Minibinder design against a tRNA (guanosine(18)-2'-O)-methyltransferase

The chemical problem at this site was to fit a small helical protein to a surface made mostly of loops, where arginines, asparagines and a histidine lay among exposed hydrophobic side chains. Polar groups that give up water on binding need replacement partners, while nonpolar ones need a close fit. The target was the tRNA (guanosine(18)-2'-O)-methyltransferase of Candidatus Dojkabacteria, and the binder was a minibinder of 70 residues.

Target sequence: MSQRKVIVILEDIRSALNVGAMFRTADGAGVTELVLAGITPYPPHNRIPKTALGAVEHVSWKHYRDKREALDYVTQDQGLPLIAVETGDNAIYHTEYEYPEEVALIFGNEIGGVSDEALHRAQARVMIPMLGFKESLNVATSFGIIVYEIARQHAAYHSGKA

Starting binder sequence: MTFEEVIEEGKSFAKDDFAFYKYIGEKDYPALVNTAVYDARQEYPLYVTDDNVEEVKKAVTAKVNELAAQ

Folding the sequences together gives this model.
Amino acid sequence: MSQRKVIVILEDIRSALNVGAMFRTADGAGVTELVLAGITPYPPHNRIPKTALGAVEHVSWKHYRDKREALDYVTQDQGLPLIAVETGDNAIYHTEYEYPEEVALIFGNEIGGVSDEALHRAQARVMIPMLGFKESLNVATSFGIIVYEIARQHAAYHSGKA
Amino acid sequence: MTFEEVIEEGKSFAKDDFAFYKYIGEKDYPALVNTAVYDARQEYPLYVTDDNVEEVKKAVTAKVNELAAQ
């Protein structure tokens, strides 16, 4: 039985409410670990519990103030392919990319997106198509769409959580 | 929800972010204000509008300046 591993870097996320929401979604989607990088708030920021609703205790996480160390952790220490979630001409729609069973993702700043260094290190870029007037989604919403698509491809729904 | 309540929620977001900035030694207070206003707008989208967001930002900025002076 193969074991999925999904590690997600949250790079320079500014809003603690977004971080808390992503903790809750990570628990639901079976994300292995959140890597909180740069200026991303981390526990004990007291707004994280408002949206995490207890999920912090059930999701493994690490913090790296130096964003390069976060990238090194997933690509070198963990040996994972890195996929950036960001728009661009060479971005693949999120449902059309085939996610490995062991993979790292990176989501970026609410305003500026994923850093240039992270984009250069990523082996692919995926995006969610925007079909309406708005040109982007809230990062926590994008996170949920992406990690549940990965769970769908991994057939993780039948494994459940224990 | 009144405009005064919206202002107080924005200030509350900023106070929590300020405590964390102090904990980690971060001093980019303009970024702190922008984050607090962003959160207020996400949590109360019917009440933080294009018409009032600059006044919300002004009030939150004043709160952050007060906290930083302590």

All structures and binding effects described here were computed, and none was tested by experiment.

In the starting model, the binder's first helix ran along the target's Pro41 to Arg47 stretch and also touched its Leu17. Glu26, in the binder loop that followed, paired with target Arg65, and the second helix lay against target Arg14, Ser15, Leu17, Asn18 and Glu110. Each candidate was made from the best design so far and compared with it.

Candidate 1. When introduced together, Asp16Trp and Tyr21Trp were predicted to impair binding severely. In the binder's first helix, Asp16 had formed a hydrogen bond to target Asn46 and a salt bridge to Arg47, while Tyr21 only grazed target Arg14. The candidate could not be placed reliably on the target. Exchanging a small carboxylate for a bulky, neutral indole was a plausible cause, but the replacements could not be judged separately. The starting design was kept.

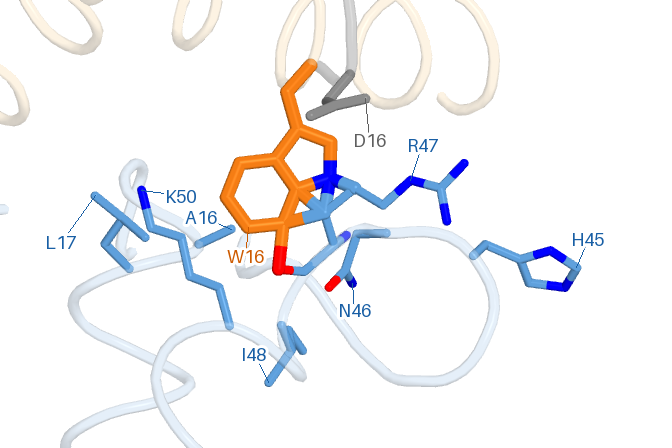
Asp16Trp near target Asn46 and Arg47, with the old side chain in gray, the new one in orange and target residues in blue, as in all the close-ups. Only one of the repeated predictions is pictured each time, with dashes for its possible hydrogen bonds; only those that persist from model to model count as bonds in the text.

Candidate 2. The replacements were Phe13Asp and Asp16Leu, and the computed verdict was destabilizing for binding. Binder Phe13 had rested against target Leu17 and Arg47; aspartate made a salt bridge to the arginine but left the leucine. At binder position 16, leucine still touched target Arg47 but lost the salt bridge and the contact with Asn46. The binder's Ser12 also stopped hydrogen bonding to that arginine. New salt bridges, from binder Glu9 to target Lys50 and binder Asp17 to target Arg47, apparently did not compensate.

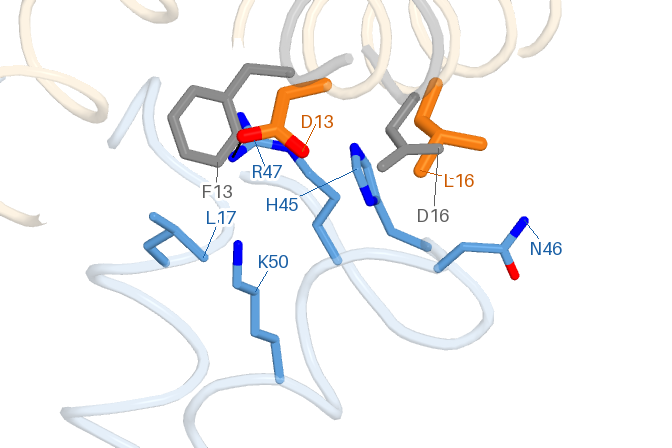
Asp16Leu and Phe13Asp with target Leu17, Asn46 and Arg47.

Candidate 3. With Thr35Trp and Gln42His in place, the binder was predicted to fall far short of the best design so far. In its second helix, Thr35 had lain against target Arg14, and Gln42 had hydrogen bonded to target Asn18 and Asn138. No dependable bound arrangement emerged. Tryptophan may have been too large, or histidine unable to reproduce the amide's reach.

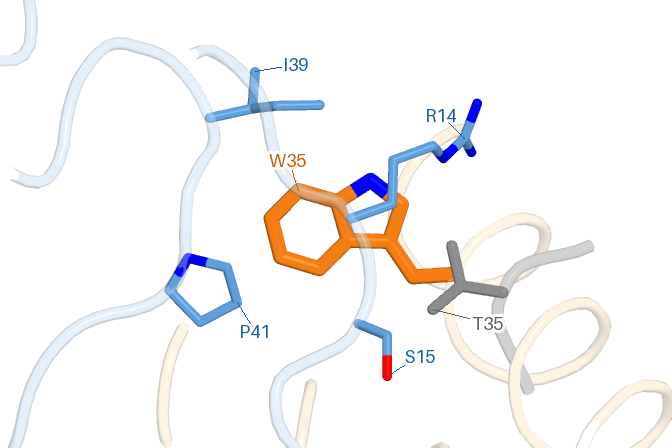
Thr35Trp with target Arg14, Ser15, Ile39 and Pro41.

Candidate 4. Predicted affinity after Phe13Asn and Phe20Tyr stood below that of the best design so far. Asparagine at binder position 13 kept contact with target Arg47 but not Leu17, and binder Ser12 again lost its hydrogen bonding to the arginine. Tyrosine at position 20 preserved the phenylalanine's contacts with target Pro41, Tyr42 and His45, and added hydrogen bonding to the backbone of Ile39 and Thr40. The lost hydrophobic cover at position 13 was therefore the likelier cost, though it was not isolated.

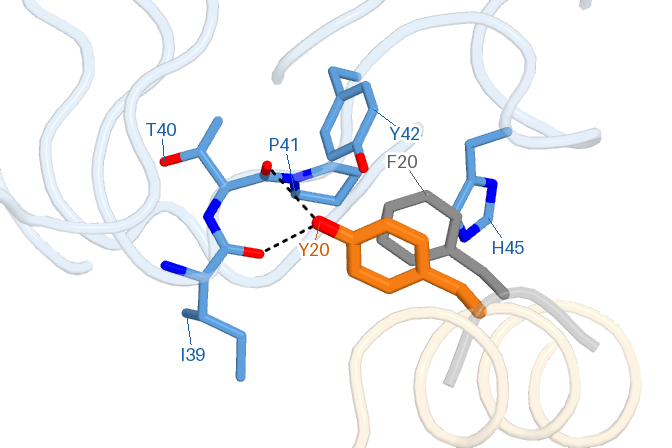
Phe20Tyr with target Ile39, Thr40, Pro41, Tyr42 and His45.

Candidate 5. For Phe20Leu with Asp39Gly, modelled binding deteriorated sharply. Besides removing the ring that met target Pro41, Tyr42 and His45, this candidate deleted a side chain in the binder's second helix that had hydrogen bonded to target Ser15 and touched Leu17. Its position on the target was left uncertain. Either loss could have contributed, as could glycine's tendency to loosen a helix.

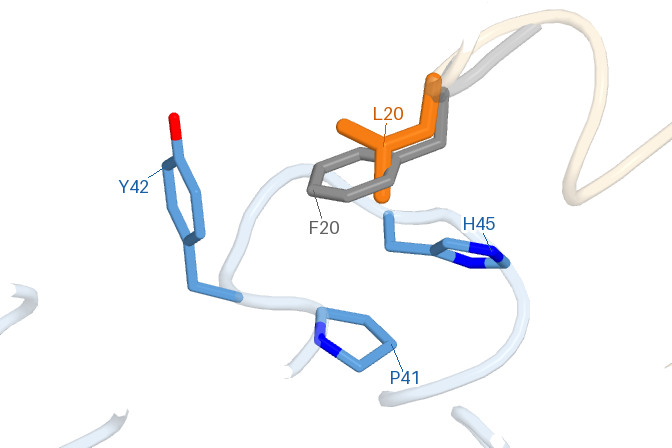
Phe20Leu, laid onto the earlier design's pose, with target Pro41, Tyr42 and His45.

Candidate 6. Introduced alone, Phe20Met was predicted to impair binding. Methionine still reached target Tyr42 and His45 but no longer Pro41. Binder Tyr23 also left target Pro44, and binder Tyr38 left target Glu110. Hydrophobic character alone seemed insufficient, probably because a flexible chain could not offer the broad, flat face of a ring. The starting design remained the best.

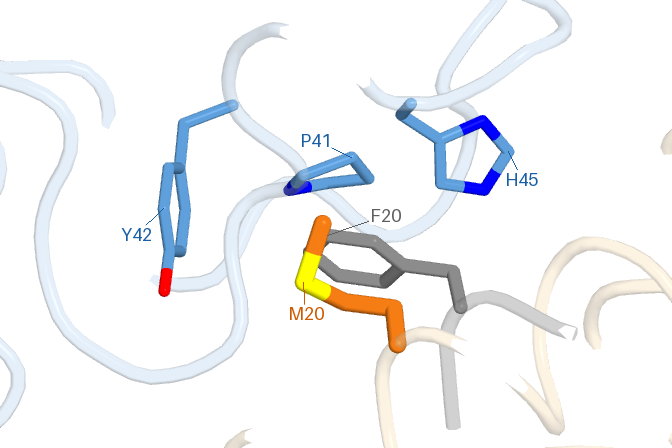
Phe20Met with target Pro41, Tyr42 and His45.

Candidate 7. The replacement was Ala31Tyr, and the computed verdict was stabilizing for binding. Alanine, in the binder's second helix, had hardly reached target Arg14. Tyrosine lay against both Arg14 and Ile39 of the target, and binder Tyr38 gained contact with the same arginine. An aromatic ring can cover a nonpolar side chain and also lie along an arginine, which probably suited this mixed patch. Tyr31 was carried forward.

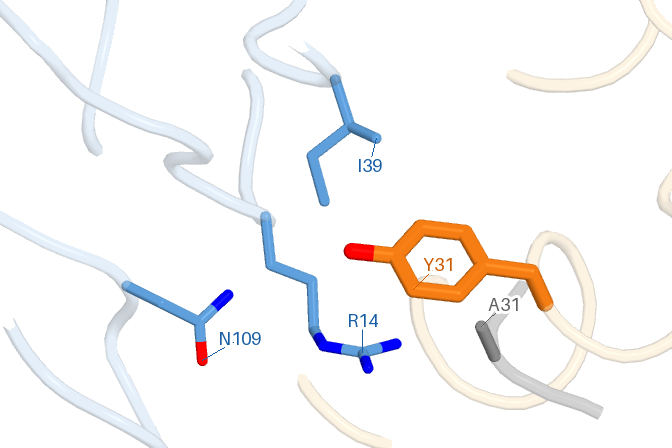
Ala31Tyr with target Arg14, Ile39 and Asn109.

Candidate 8. With Gln42Gly in place, the binder was predicted to underperform the best design so far by a wide margin. In that design, binder Gln42 only brushed target Asn18 and Asn138, yet the glycine candidate had no trustworthy placement. Such light contacts did not explain so large a loss. Glycine may instead have weakened the second helix, which presented several other interface residues.

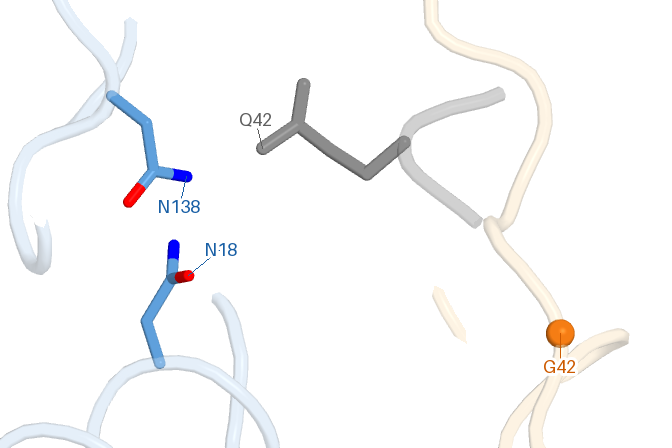
Gln42Gly, laid onto the earlier design's pose, with target Asn18 and Asn138.

Candidate 9. Computed affinity after Tyr31Ser stood below that of the best design so far. Serine made no lasting contact where the ring had met target Arg14 and Ile39, and binder Thr35 lost a hydrogen bond to that arginine. Together with the alanine comparison, this suggested that position 31 needed size and reach, which a hydroxyl on a short side chain could not supply.

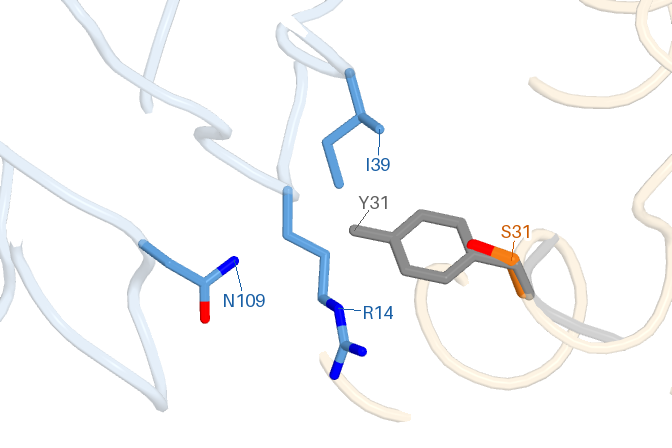
Tyr31Ser with target Arg14, Ile39 and Asn109.

Candidate 10. For Lys15Arg with Asp17Glu, both in the binder's first helix, predicted binding improved. Neither lysine nor arginine at position 15 touched the target consistently. Glutamate at position 17 kept the aspartate's hydrogen bond to target His45 and also settled against that residue, while binder Asp16 regained its hydrogen bond to target Asn46. The extra methylene may have allowed a closer fit, but an indirect effect of the arginine could not be excluded. Both replacements were carried forward.

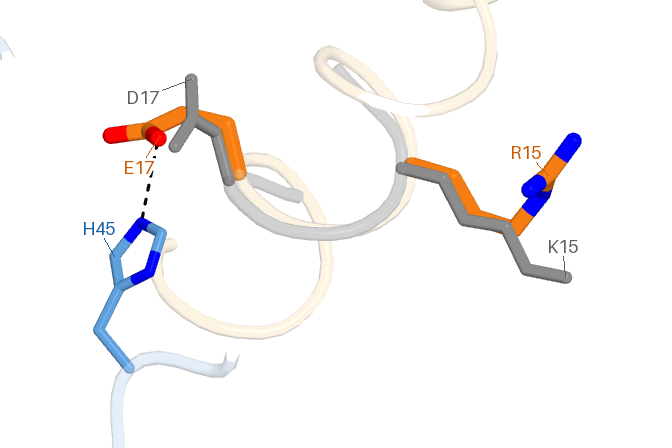
Asp17Glu and Lys15Arg with target His45.

Candidate 11. When introduced into this binder, Ile24Ala was predicted to improve binding. Both side chains touched target Tyr42 from the first helix, so the contacts did not account for the gain. Alanine favors helices more than the β-branched isoleucine does, and its smaller size may have let the helix sit more comfortably against the target's ring. Ala24 joined the best design so far.

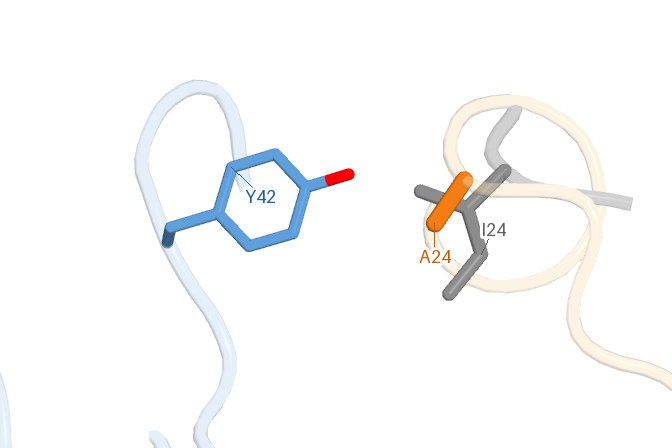
Ile24Ala with target Tyr42.

Candidate 12. The replacements were Phe13Tyr and Asp16Glu, and the computed verdict was strongly destabilizing for binding. Tyrosine retained the contacts with target Leu17 and Arg47. Glutamate retained the salt bridge to Arg47 but lost the hydrogen bond and packing with target Asn46. Binder Ser12 also lost its backbone hydrogen bond to the arginine, and binder Glu43 left target Leu17. Although neither replacement was isolated, this region appeared to depend on exact geometry as well as charge.

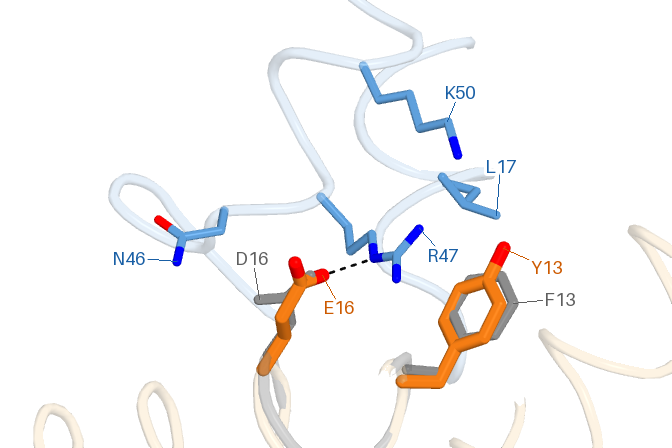
Asp16Glu and Phe13Tyr with target Leu17, Asn46, Arg47 and Lys50.

Candidate 13. With Glu26Asp in place, the binder was predicted to underperform the best design so far. From the binder's loop, glutamate had lain against target Arg65 and formed a salt bridge with it. Aspartate held no persistent contact, and binder Ala24 also parted from target Tyr42. The charge was unchanged, so the shorter side chain most likely failed to span the gap.

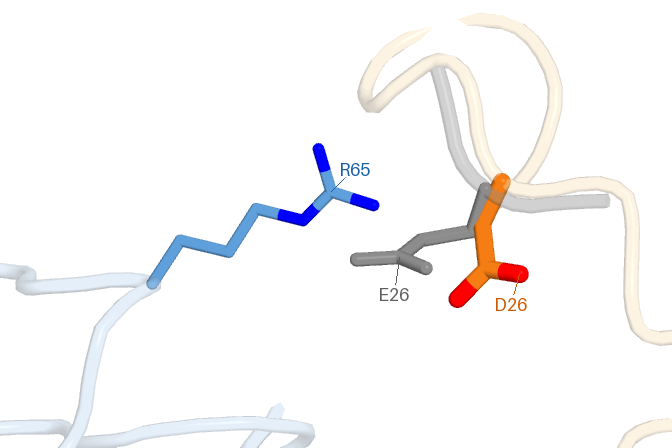
Glu26Asp with target Arg65.

Candidate 14. Modelled affinity after Phe20Ala stood far below that of the best design so far. Alanine touched only target His45, giving up Pro41 and Tyr42, and binder Ala24 lost its contact with Tyr42 as well. Gains in the second helix, including a hydrogen bond from binder Gln42 to target Asn138, did not offset this. The ring seemed to anchor this part of the first helix.

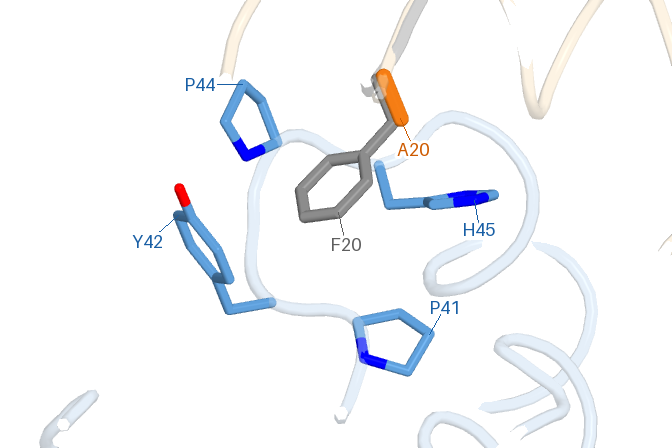
Phe20Ala with target Pro41, Tyr42, Pro44 and His45.

Candidate 15. For Ala24Val, predicted binding deteriorated. Valine touched target Tyr42 just as alanine did, so the contacts again offered no explanation. Alanine had now been preferred to both isoleucine and valine, consistent with a penalty for bulk or β-branching at this helical position.

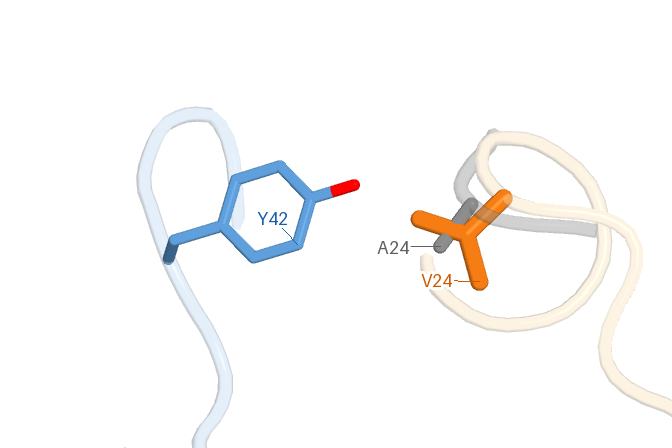
Ala24Val with target Tyr42.

Candidate 16. When introduced into this binder, Glu43Ala had essentially no predicted effect on binding. The second helix lost the glutamate's contact with target Leu17, while binder Gln42 gained a hydrogen bond to target Asn138. Either these changes balanced, or a charged side chain beside a leucine had contributed little. Glu43 was retained.

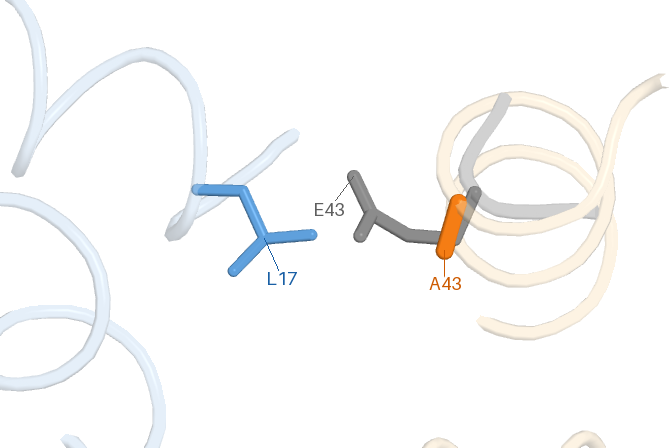
Glu43Ala with target Leu17.

Candidate 17. The replacement was Phe20Tyr, this time alone, and the computed verdict was roughly neutral for binding. The ring kept its contacts with target Pro41, Tyr42 and His45, and tyrosine added a hydrogen bond to the backbone of Tyr42. That bond may only have repaid the cost of taking the hydroxyl out of water. The result also pointed toward Phe13Asn as the liability in candidate 4, although the background had since changed. Phe20 stayed.

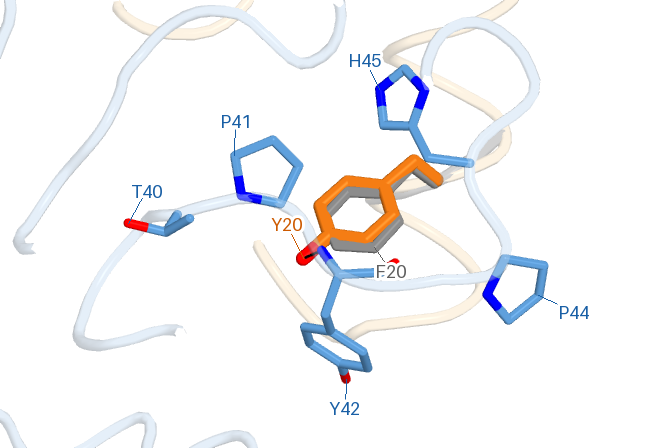
Phe20Tyr with target Thr40, Pro41, Tyr42, Pro44 and His45.

Candidate 18. With Phe20Leu and Tyr23Phe in place, the binder was predicted to perform far worse than the best design so far. Binder Phe20 had met target Pro41, Tyr42 and His45, and Tyr23 had rested on target Pro44, but the new candidate gave no convincing complex. Leucine was the stronger suspect, since methionine and alanine had each been unfavorable alone at position 20.

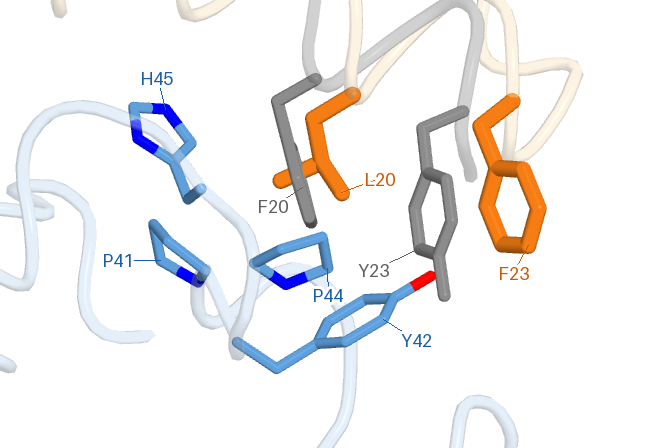
Phe20Leu and Tyr23Phe with target Pro41, Tyr42, Pro44 and His45.

Candidate 19. Predicted affinity after Asp16Trp and Tyr23Phe stood far below that of the best design so far. Tryptophan lay against target Asn46 and Arg47 but made neither the aspartate's hydrogen bond nor its salt bridge, and binder Ser12 lost its hydrogen bonding to the arginine. Phenylalanine at position 23 kept contact with target Pro44 and added Tyr42. The disrupted polar network was thus the more probable cause, though the pairing left this unproven.

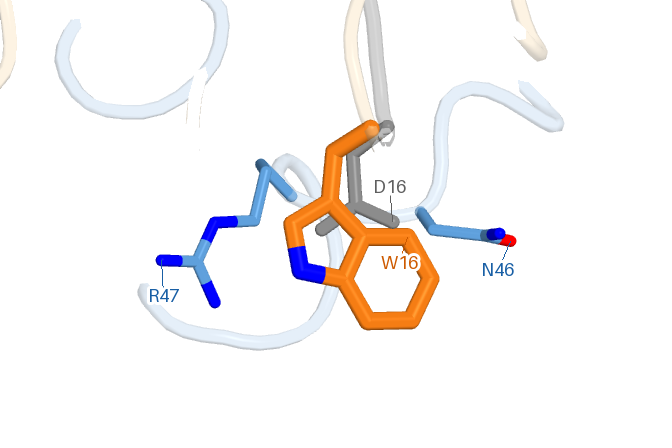
Asp16Trp with target Asn46 and Arg47.

The best design overall was candidate 11, which carried Lys15Arg, Asp17Glu, Ile24Ala and Ala31Tyr. It was predicted to bind far better than the starting design, and its interface was modelled with confidence.

Final binder sequence: MTFEEVIEEGKSFARDEFAFYKYAGEKDYPYLVNTAVYDARQEYPLYVTDDNVEEVKKAVTAKVNELAAQ

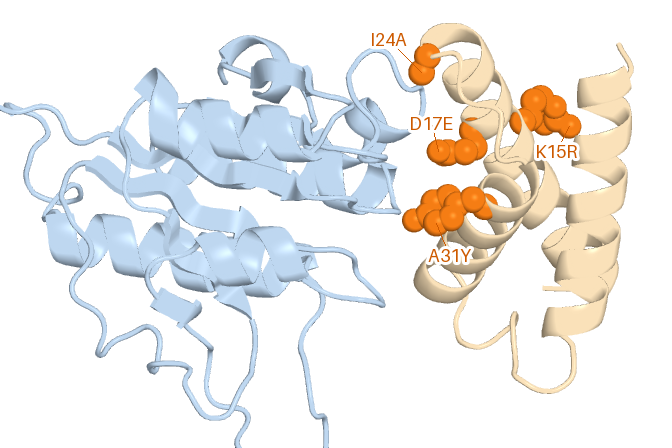
The whole final complex, with the target in pale blue, the binder in pale orange and the side chains that differ from the start as orange spheres.

For this target, the predictions favored aromatic rings at binder positions 20 and 31: phenylalanine or tyrosine against target Pro41, Tyr42 and His45, and tyrosine against target Arg14 and Ile39. They favored acidic side chains of the proper length, with Glu26 reaching target Arg65 and Glu17 meeting target His45, although Glu17 was assessed only together with Arg15. Around target Asn46 and Arg47, the preferred binder arrangement was Ser12, Phe13 and Asp16; every candidate that altered position 13 or 16 fared worse, but always with a second replacement present. Beside target Tyr42, the small Ala24 was preferred.

Binder Tyr23 on target Pro44, and binder Thr35, Tyr38 and Asp39 around target Arg14 and Ser15, completed the modelled interface, though their individual worth was not established. Binder Glu43 appeared dispensable. The predictions argued against nonaromatic residues at position 20, small ones at 31, β-branched ones at 24, a shortened acid at 26 and glycine at 42, and suggested caution with any replacement that disturbed the polar network around target Arg47.